# Substitutions in a minibinder against a Vibrio AMP-binding protein

The target is an AMP-binding protein from Vibrio, and the sequence used here may cover just one domain. Its binding site combines an exposed strand edge, a largely hydrophobic helical surface and the neighboring loops. Every structure and outcome below comes from computer models of the target with the binder, and nothing has been measured.

Target sequence: MAFCVDNIAKAPWKYWAQTSPFSIALKTSTEVLNWQQLSKRIDQYTHYLNDLGVTRGDVLTLVGKNQVETLLFYLASKQLGALAALTMEQPLDKLQGKLATLYRPDPTRFIWFSQECASTFSEHDIQKLKATLLSPPVV

Starting binder, 63 residues: EDDIEVVIELDENGKVSIHARNDDGLLIVPVTYDDNGDDEDDENSFDWLKIILKFLDYFPRLR

Backbone model:
């Protein structure tokens, strides 16, 4: 496992934000962001994760299909030296097994569900995952 | 001034691609991952983000 080398990854988007801030960086079905705007959102997510206590080596699990928040959490985690693990929506018991075993020795401390799958689990179900639930920060 | 443009695209189905081009032409390296796959092999869905990071770091060093 090349855990430590990959987790000290650089923040290359900051170069683009500094040198080409107004060039288009991200296109989605609902929005278009330039590098300045994208970098600002990554910083907001980084601050949010830092306030929750995310530190180097922590594991964050991102569940569900890719959306803007998936990218933002991943890039913010890289900036903090944390590990982002992506997985698909799946039944609770399978997800619990995956979280308990696949990501050893460092079990996930944080979990986020994409909008498509966020309503799949009850509050009781989420509590069984033994991880802090992330919510996308607002502006 | 470096005129390389790099754009990340994300569609409503979760498909991600990244494009790079310069003033002389279009240099496209499509990185597409199908989240509708037949299995939950998480390692494959993880690779597209690593490729995006490599592209963002690569082009500044060439230009």
């Amino acid at each position: 496992m090349a855990f430590c080398v990959d987790n000290i990854a650089k923040a290359p988007w900051k170069y683009w934000a500094q040198t080409s801030p107004f060039s288009i960086a991200l296109k989605t079905s609902t929005e278009v962001l330039n590098w300045q705007q994208l970098s600002k959102r990554i910083d907001q997510y980084t601050h949010y994760l830092n306030d929750l206590g995310v530190t180097r080596g922590d594991v964050l699990t991102l569940v569900g299909k890719n959306q803007v928040e998936t990218l933002l959490f991943y890039l913010a985690s890289k900036q903090l030296g944390a590990l982002a693990a992506l997985t698909m929506e799946q039944p609770l018991d399978k997800l619990q097994g995956k979280l308990a075993t696949l990501y050893r020795p460092d079990p996930t401390r944080f979990i986020w569900f994409s909008q498509e799958c966020a309503s799949t689990f009850s509050e009781h179900d989420i509590q069984k995952l033994k991880a802090t639930l992330l919510s996308p920060p607002v502006v | 001034e470096d005129d390389i443009e790099v754009v990340i695209e994300l569609d409503e189905n979760g498909k991600v691609s990244i494009h790079a081009r310069n003033d002389d032409g279009l240099l496209i390296v499509p990185v597409t991952y199908d989240d509708n796959g037949d299995d939950e092999d998480d390692e494959n869905s993880f690779d597209w983000l690593k490729i995006i990071l490599k592209f963002l770091d690569y082009f500044p060093r060439l230009r």

The binder's first strand pairs with the target's strand at Ala25 and Lys27. Its helix lies across target Pro12, Trp13, Trp16 and Tyr74, and a long acidic loop reaches toward target Leu86 and Lys98. Each variant is built on the best design so far and compared with it, beginning with the starting binder.

## L10N and E40A

Binder Leu10 makes backbone hydrogen bonds with target Lys27 and nestles against Thr28, Asn66, Gln67 and Val68. Binder Glu40 forms a salt bridge with target Lys94. With asparagine and alanine in their places, the variant ranks far worse and has no reliable binding pose. Putting a polar amide in a hydrophobic residue's place is a plausible cost, though the removed charge could also matter.

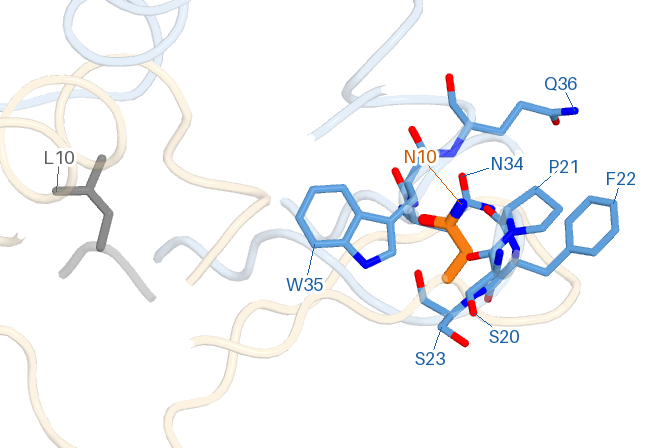
L10N, with the variant laid onto the earlier pose near target Ser20, Phe22 and Trp35; old side chains are gray, new ones orange and target residues blue. Here and below, any dashes link polar atoms that lie close in one sampled model; a bond that most other predictions lack is treated as absent in the text.

## L10W and L49Y

Here binder Leu10, beside target Thr28 and Val68, becomes tryptophan, while binder Leu49, against target Tyr74 and Leu86, becomes tyrosine. The pair is predicted to impair binding severely, and the model cannot place the binder with confidence. Either ring may be too bulky for a space that fits leucine.

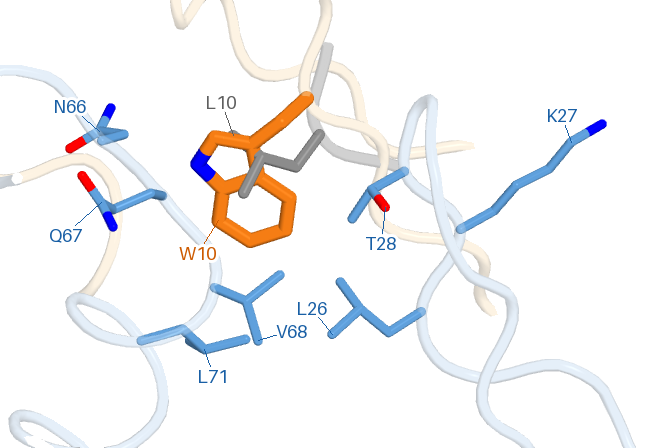
L10W among target Leu26, Thr28, Asn66 and Val68.

## V6S, E40D, D42L and P60I

Binder Val6 touches target Trp16, and binder Pro60 touches Tyr15 and Trp16. Binder Glu40 and Asp42 form salt bridges with target Lys94 and Lys98 respectively, and Asp42 also hydrogen bonds to Thr87. Changing all four gives a variant that ranks worse, with an uncertain pose. It gives up both a hydrophobic side chain and a charge pair, so the cause cannot be pinned down.

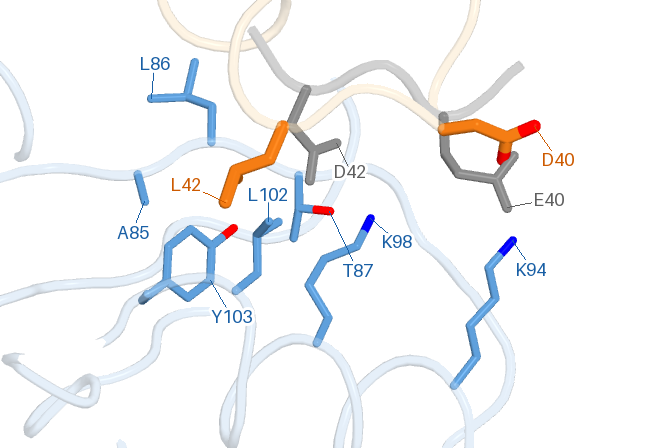
D42L and E40D, with the variant laid onto the earlier pose near target Thr87, Lys94 and Lys98.

## F46M and L56D

Binder Phe46 rests against target Tyr74, Ala84 and Leu86. Binder Leu56 sits among target Pro12, Trp16 and Trp35, and its backbone hydrogen bonds to Trp16. These substitutions are predicted to impair binding, and no dependable pose emerges. Aspartate is the likelier problem, since burying a charge among nonpolar rings strips it of water.

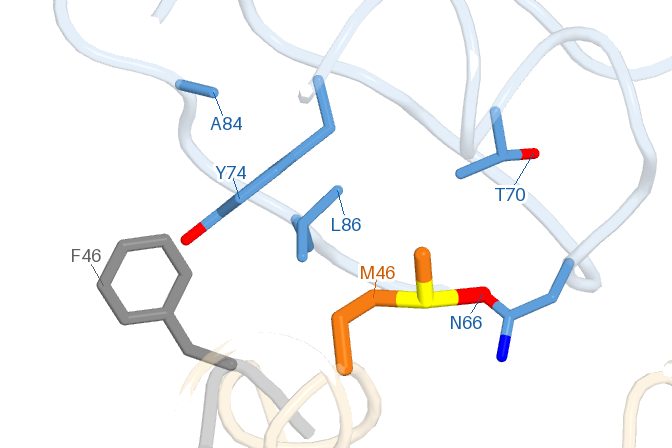
F46M near target Tyr74, Ala84 and Leu86.

## L10A and E40A

Alanine replaces both binder Leu10, next to target Thr28 and Val68, and binder Glu40, the partner of target Lys94. The result ranks far worse, again without a trustworthy pose. A methyl group probably leaves the space at position 10 underfilled, although E40A is not ruled out.

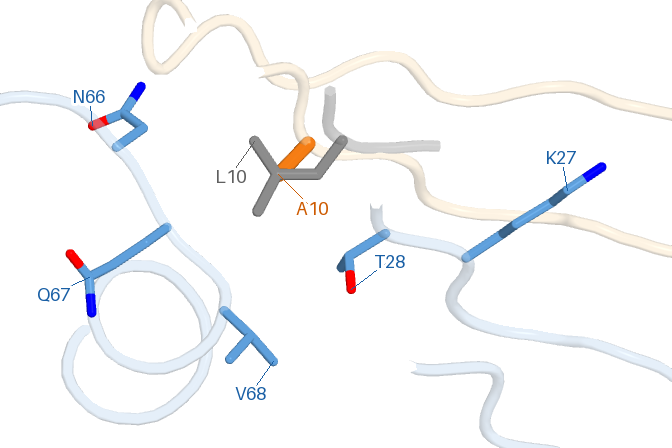
L10A beside target Thr28, Asn66 and Val68.

## L10I and D47N

Binder Leu10, paired with target Lys27, becomes its isomer isoleucine. Binder Asp47, which has no consistent target contact, becomes asparagine. This variant ranks better, and both substitutions are carried forward.

Binder Ile10 keeps the backbone pairing and touches target Leu26, Asn66 and Gln67, while binder Asn47 stays clear of the target. Nearby, binder Ser45 and Phe46 gain contacts with target Asn66. Isoleucine branches at its beta carbon, which favors strands, so it may steady the pairing without losing bulk. Removing a charge from the acidic loop could also contribute.

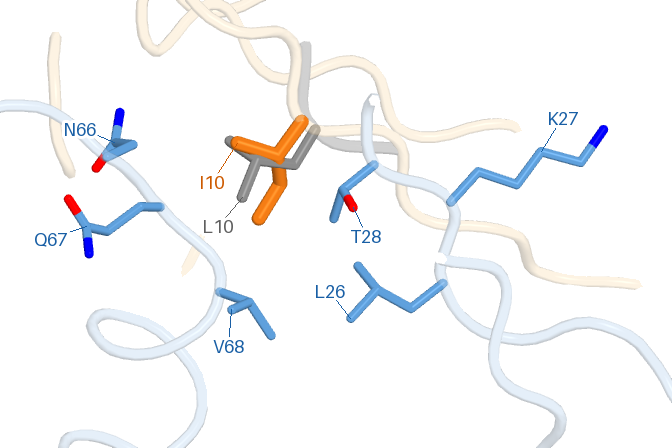
L10I near target Leu26, Lys27, Asn66 and Gln67.

## L56E and R63Q

Binder Leu56 is surrounded by target Pro12, Trp13, Trp16 and Trp35, whereas binder Arg63 only grazes Tyr15 and Thr19. Glutamate and glutamine here are predicted to impair binding greatly. The binder shifts: its Glu56 leaves the tryptophans and just brushes target Lys78, and its Gln63 makes no lasting contact. The aromatic cluster appears unable to accommodate a charge.

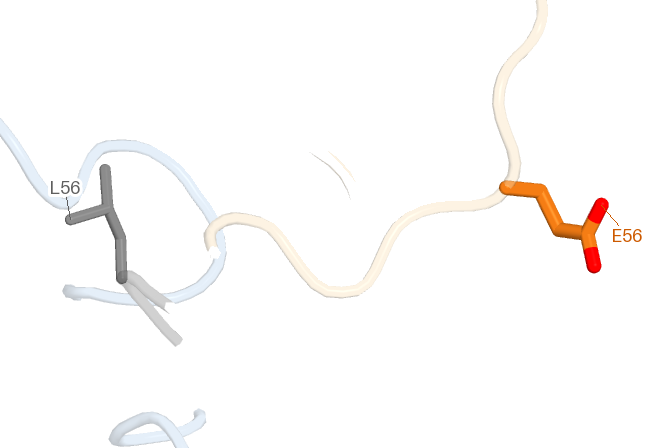
L56E, with the old binder laid onto the new pose and no target residue close enough to draw.

## I10V and L56H

Binder Ile10, against target Leu26, Asn66 and Gln67, loses a carbon, and binder Leu56, among the target's tryptophans, becomes histidine. The variant ranks far worse and its pose is unresolved. Valine may be too short, histidine too polar, or both.

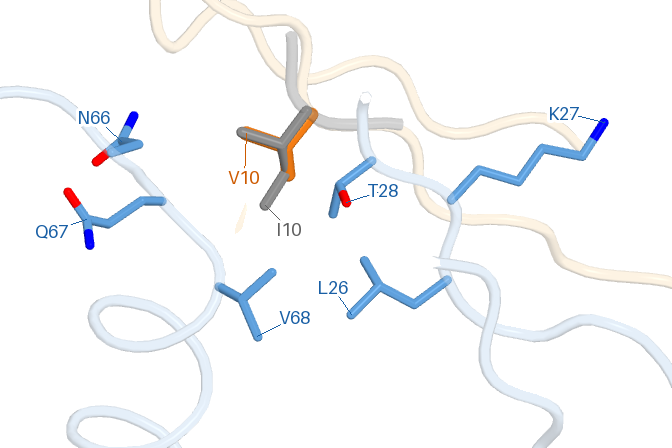
I10V near target Leu26, Asn66 and Gln67.

## D34P, D38Y, L49I and P60R

Binder Asp34 and Asp38 have no persistent contacts. Binder Leu49 touches target Leu71, Tyr74 and Leu86, and binder Pro60 touches Tyr15 and Trp16. Together these substitutions are predicted to improve binding, and all four join the best design so far.

Binder Tyr38 lies against target Leu86 and makes backbone hydrogen bonds with Thr87. Binder Ile49 adds target Thr70, Arg60 lies along target Ile8 and Tyr15, and Pro34 stays off the interface. Binder Arg63 gains a hydrogen bond to target Thr19, while binder Asp42 loses its bonds to Thr87 and Lys98. Better hydrophobic coverage and a helix freed of proline are both reasonable explanations, but no substitution can be credited alone.

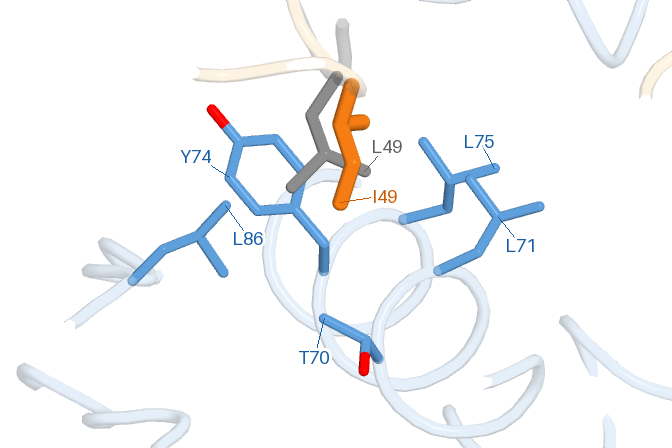
L49I among target Thr70, Leu71, Tyr74 and Leu86.

## K54R and D57A

Binder Lys54 does not engage the target, and binder Asp57 touches target Pro12. With arginine and alanine, the variant ranks about the same and is not kept. Arg54 remains unengaged and Ala57 only skims Pro12, suggesting that neither side chain carries much of the interface.

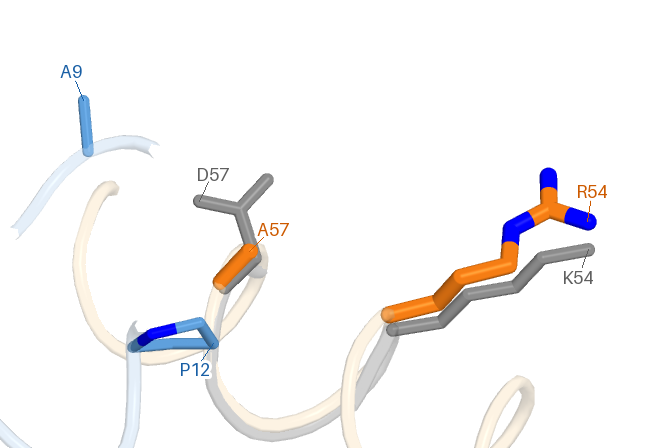
D57A and K54R, with target Ala9 and Pro12.

## V6I, V16I, D39E and D57N

Binder Val6 touches target Trp16, binder Val16 touches Asn66, and binder Asp57 touches Pro12. Binder Asp39 meets target Met88 and forms a salt bridge with Lys98. These conservative substitutions leave predicted binding essentially unchanged, so the best design so far stays.

Both isoleucines keep the valines' contacts. Binder Glu39 loses the salt bridge, while binder Asn57 gains a hydrogen bond to the backbone of target Ala9. These effects may be small, or they may cancel.

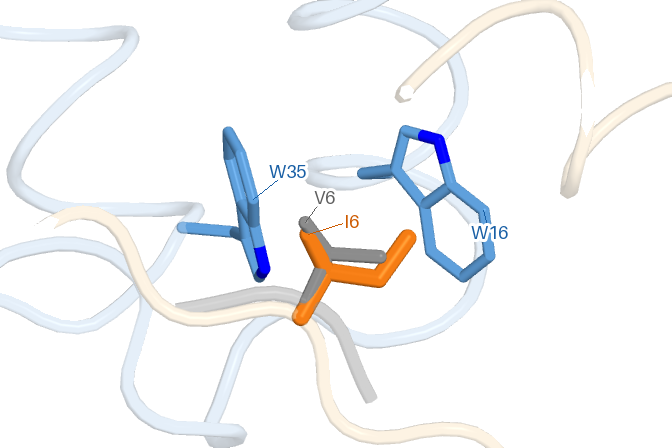
V6I beside target Trp16 and Trp35.

## V16A and R60Q

Binder Val16 contacts target Asn66, and binder Arg60 contacts target Ile8 and Tyr15. Shortening both gives a variant that ranks about level and is set aside. Binder Ala16 lets go of the target, and Gln60 retains only target Tyr15. The lost contacts and the arginine's charge seem dispensable.

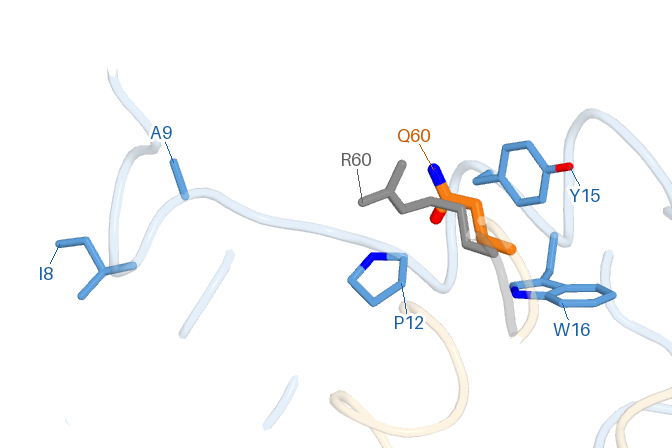
R60Q near target Ile8 and Tyr15.

## V7S and L53I

Binder Val7 touches target Ile24 and Lys27, and binder Leu53 touches target Pro12, Trp13, Leu75 and Lys78. With serine and isoleucine, the variant ranks better and becomes the best design so far.

Binder Ser7 meets target Ile24 and Ala25, while binder Ile53 keeps its hydrophobic partners and drops Lys78. Binder Val6 gains a backbone hydrogen bond to target Trp35, and binder Asn47 reaches Leu86. The strand and helix may settle more comfortably, but the contacts do not show which substitution is responsible.

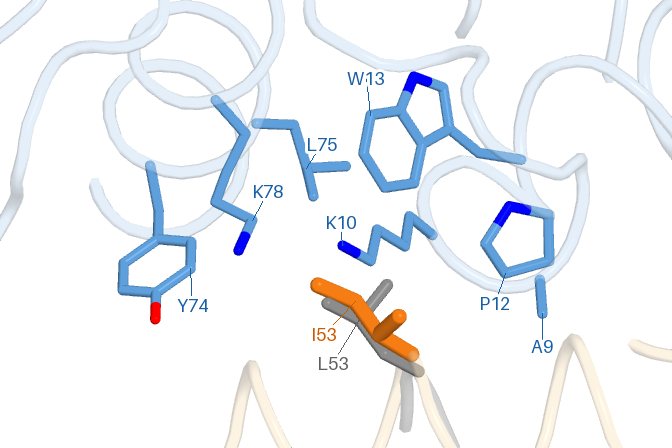
L53I among target Pro12, Trp13, Leu75 and Lys78.

## I10V and E40F

Binder Ile10 now touches target Leu26 and Gln67, and binder Glu40 lies against target Ala85 and Leu86. Valine and phenylalanine are predicted to impair binding sharply.

Binder Val10 keeps its backbone pairing with target Lys27 but loses its other contacts. Binder Phe40 reaches target Ala85, Thr87, Lys98 and Leu102 and pairs with the Leu86 backbone. Since both variants containing I10V fare badly, underfilling position 10 is the likelier cause, and the new loop contacts do not make up for it.

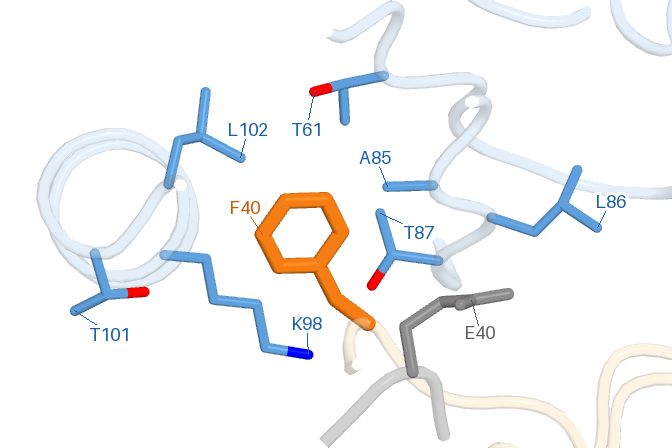
E40F near target Ala85, Thr87, Lys98 and Leu102.

## V6Q and I53L

Binder Val6 touches target Trp16 and hydrogen bonds through its backbone to Trp35. Binder Ile53, against target Pro12, Trp13 and Leu75, returns to leucine. This variant ranks worse.

Binder Gln6 still meets Trp16 but loses the Trp35 bond, and binder Leu53 regains target Lys78. Glutamine may suit this aromatic spot less well than valine, or the reversion may undo part of the earlier gain.

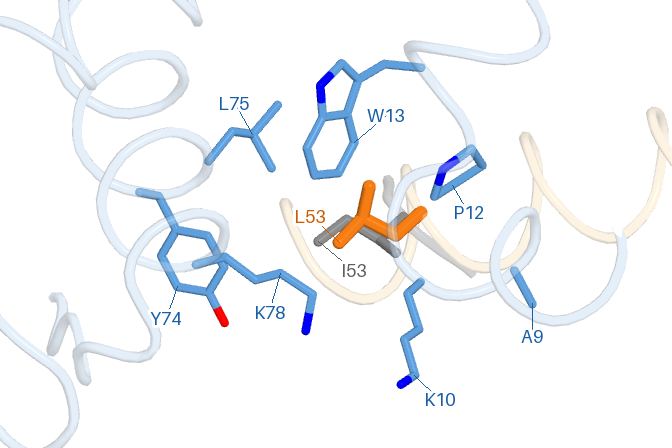
I53L near target Pro12, Trp13, Leu75 and Lys78.

## Y38F and E40K

Binder Tyr38 rests on target Leu86, and binder Glu40 on Ala85 and Leu86. Removing the hydroxyl and reversing the charge makes little difference to predicted binding, and neither substitution is kept. Binder Phe38 touches target Leu86 and Thr87, while Lys40 disengages. The ring seems sufficient at position 38, and this design apparently needs no acid at 40.

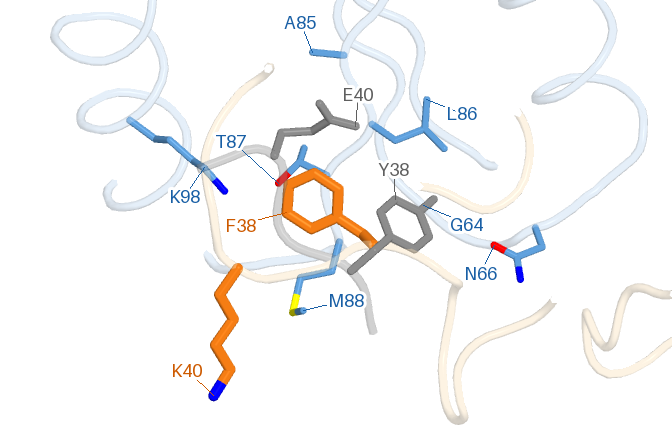
Y38F and E40K near target Ala85, Leu86, Thr87 and Lys98.

## V6L and R60M

Leucine replaces binder Val6, beside target Trp16 and Trp35, and methionine replaces binder Arg60, beside target Ile8 and Tyr15. The variant ranks worse.

Both keep their contacts, and binder Met60 adds target Pro12. Binder Glu12 loses its backbone bond to target Lys65, but that also happens with Y38F and E40K, so the contacts explain little. Because isoleucine was tolerated at position 6, the strand may prefer beta branching there, though methionine could also be at fault.

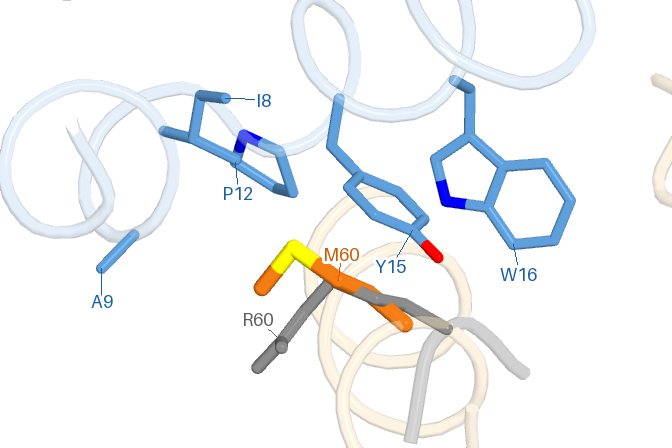
R60M near target Ile8, Pro12 and Tyr15.

## S7V and I10Y

Binder Ser7, against target Ile24 and Ala25, returns to valine, and binder Ile10, against target Leu26 and Gln67, becomes tyrosine. The variant ranks far worse.

Binder Val7 touches target Ile24 and Lys27. Binder Tyr10 adds target Thr28, Asn66 and Val68, including a hydrogen bond to Asn66. However, binder Val6, Glu12 and Trp48 lose hydrogen bonds to target Trp35, Lys65 and Asn66 respectively. Earlier designs accommodated Val7, so the large ring probably disturbs the surrounding fit despite its extra contacts.

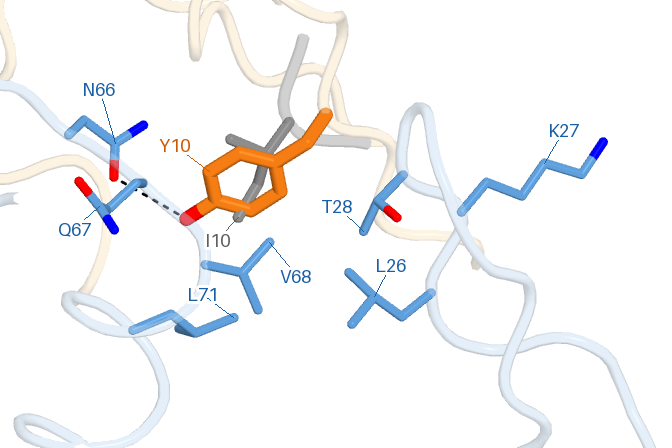
I10Y among target Leu26, Thr28, Asn66 and Val68.

## The resulting design and what the target wants

The best design overall carries V7S, L10I, D34P, D38Y, D47N, L49I, L53I and P60R. It ranks far better than the starting binder, and its interface is predicted with confidence.

Final sequence: EDDIEVSIEIDENGKVSIHARNDDGLLIVPVTYPDNGYDEDDENSFNWIKIIIKFLDYFRRLR

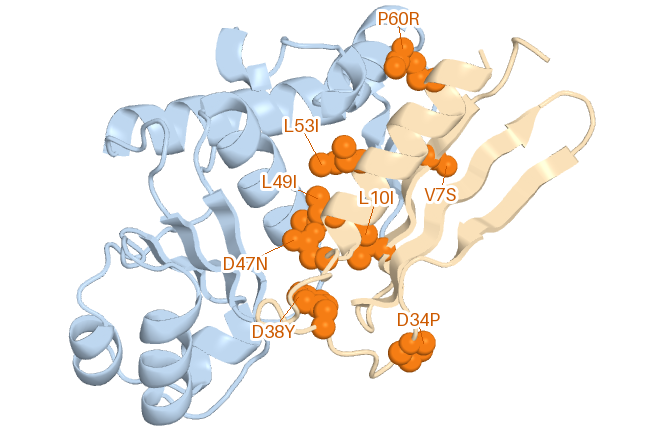
The whole final complex, with the target pale blue, the binder pale orange and side chains that differ from the start as orange spheres.

Because the substitutions came in groups, preferences at single positions are inferences. The predictions favor a binder strand whose residues 8 and 10 pair with target Ala25 and Lys27. Binder position 10 looks especially selective: isoleucine or leucine fits, while every variant with a smaller, polar or aromatic residue there ranks far worse. At binder position 6, beside target Trp16, valine or isoleucine is favored over serine, glutamine or leucine.

On the binder's helix, the models favor Leu56 in the target's tryptophan cluster, with acids and histidine best avoided there. Aliphatic residues suit binder positions 49 and 53, against target Tyr74 and Leu75, and the best design has isoleucine at both. Its Trp48, never varied, covers target Asn66, Thr70, Leu71 and Leu86.

Around the edges, the predictions are compatible with an aromatic ring at binder position 38 against target Leu86, and with arginine or glutamine at 60 beside target Tyr15. Binder positions 16, 39, 40, 54 and 57 appear more forgiving. Overall, they favor well-fitted hydrophobic side chains and intact backbone hydrogen bonds over added bulk or any particular salt bridge.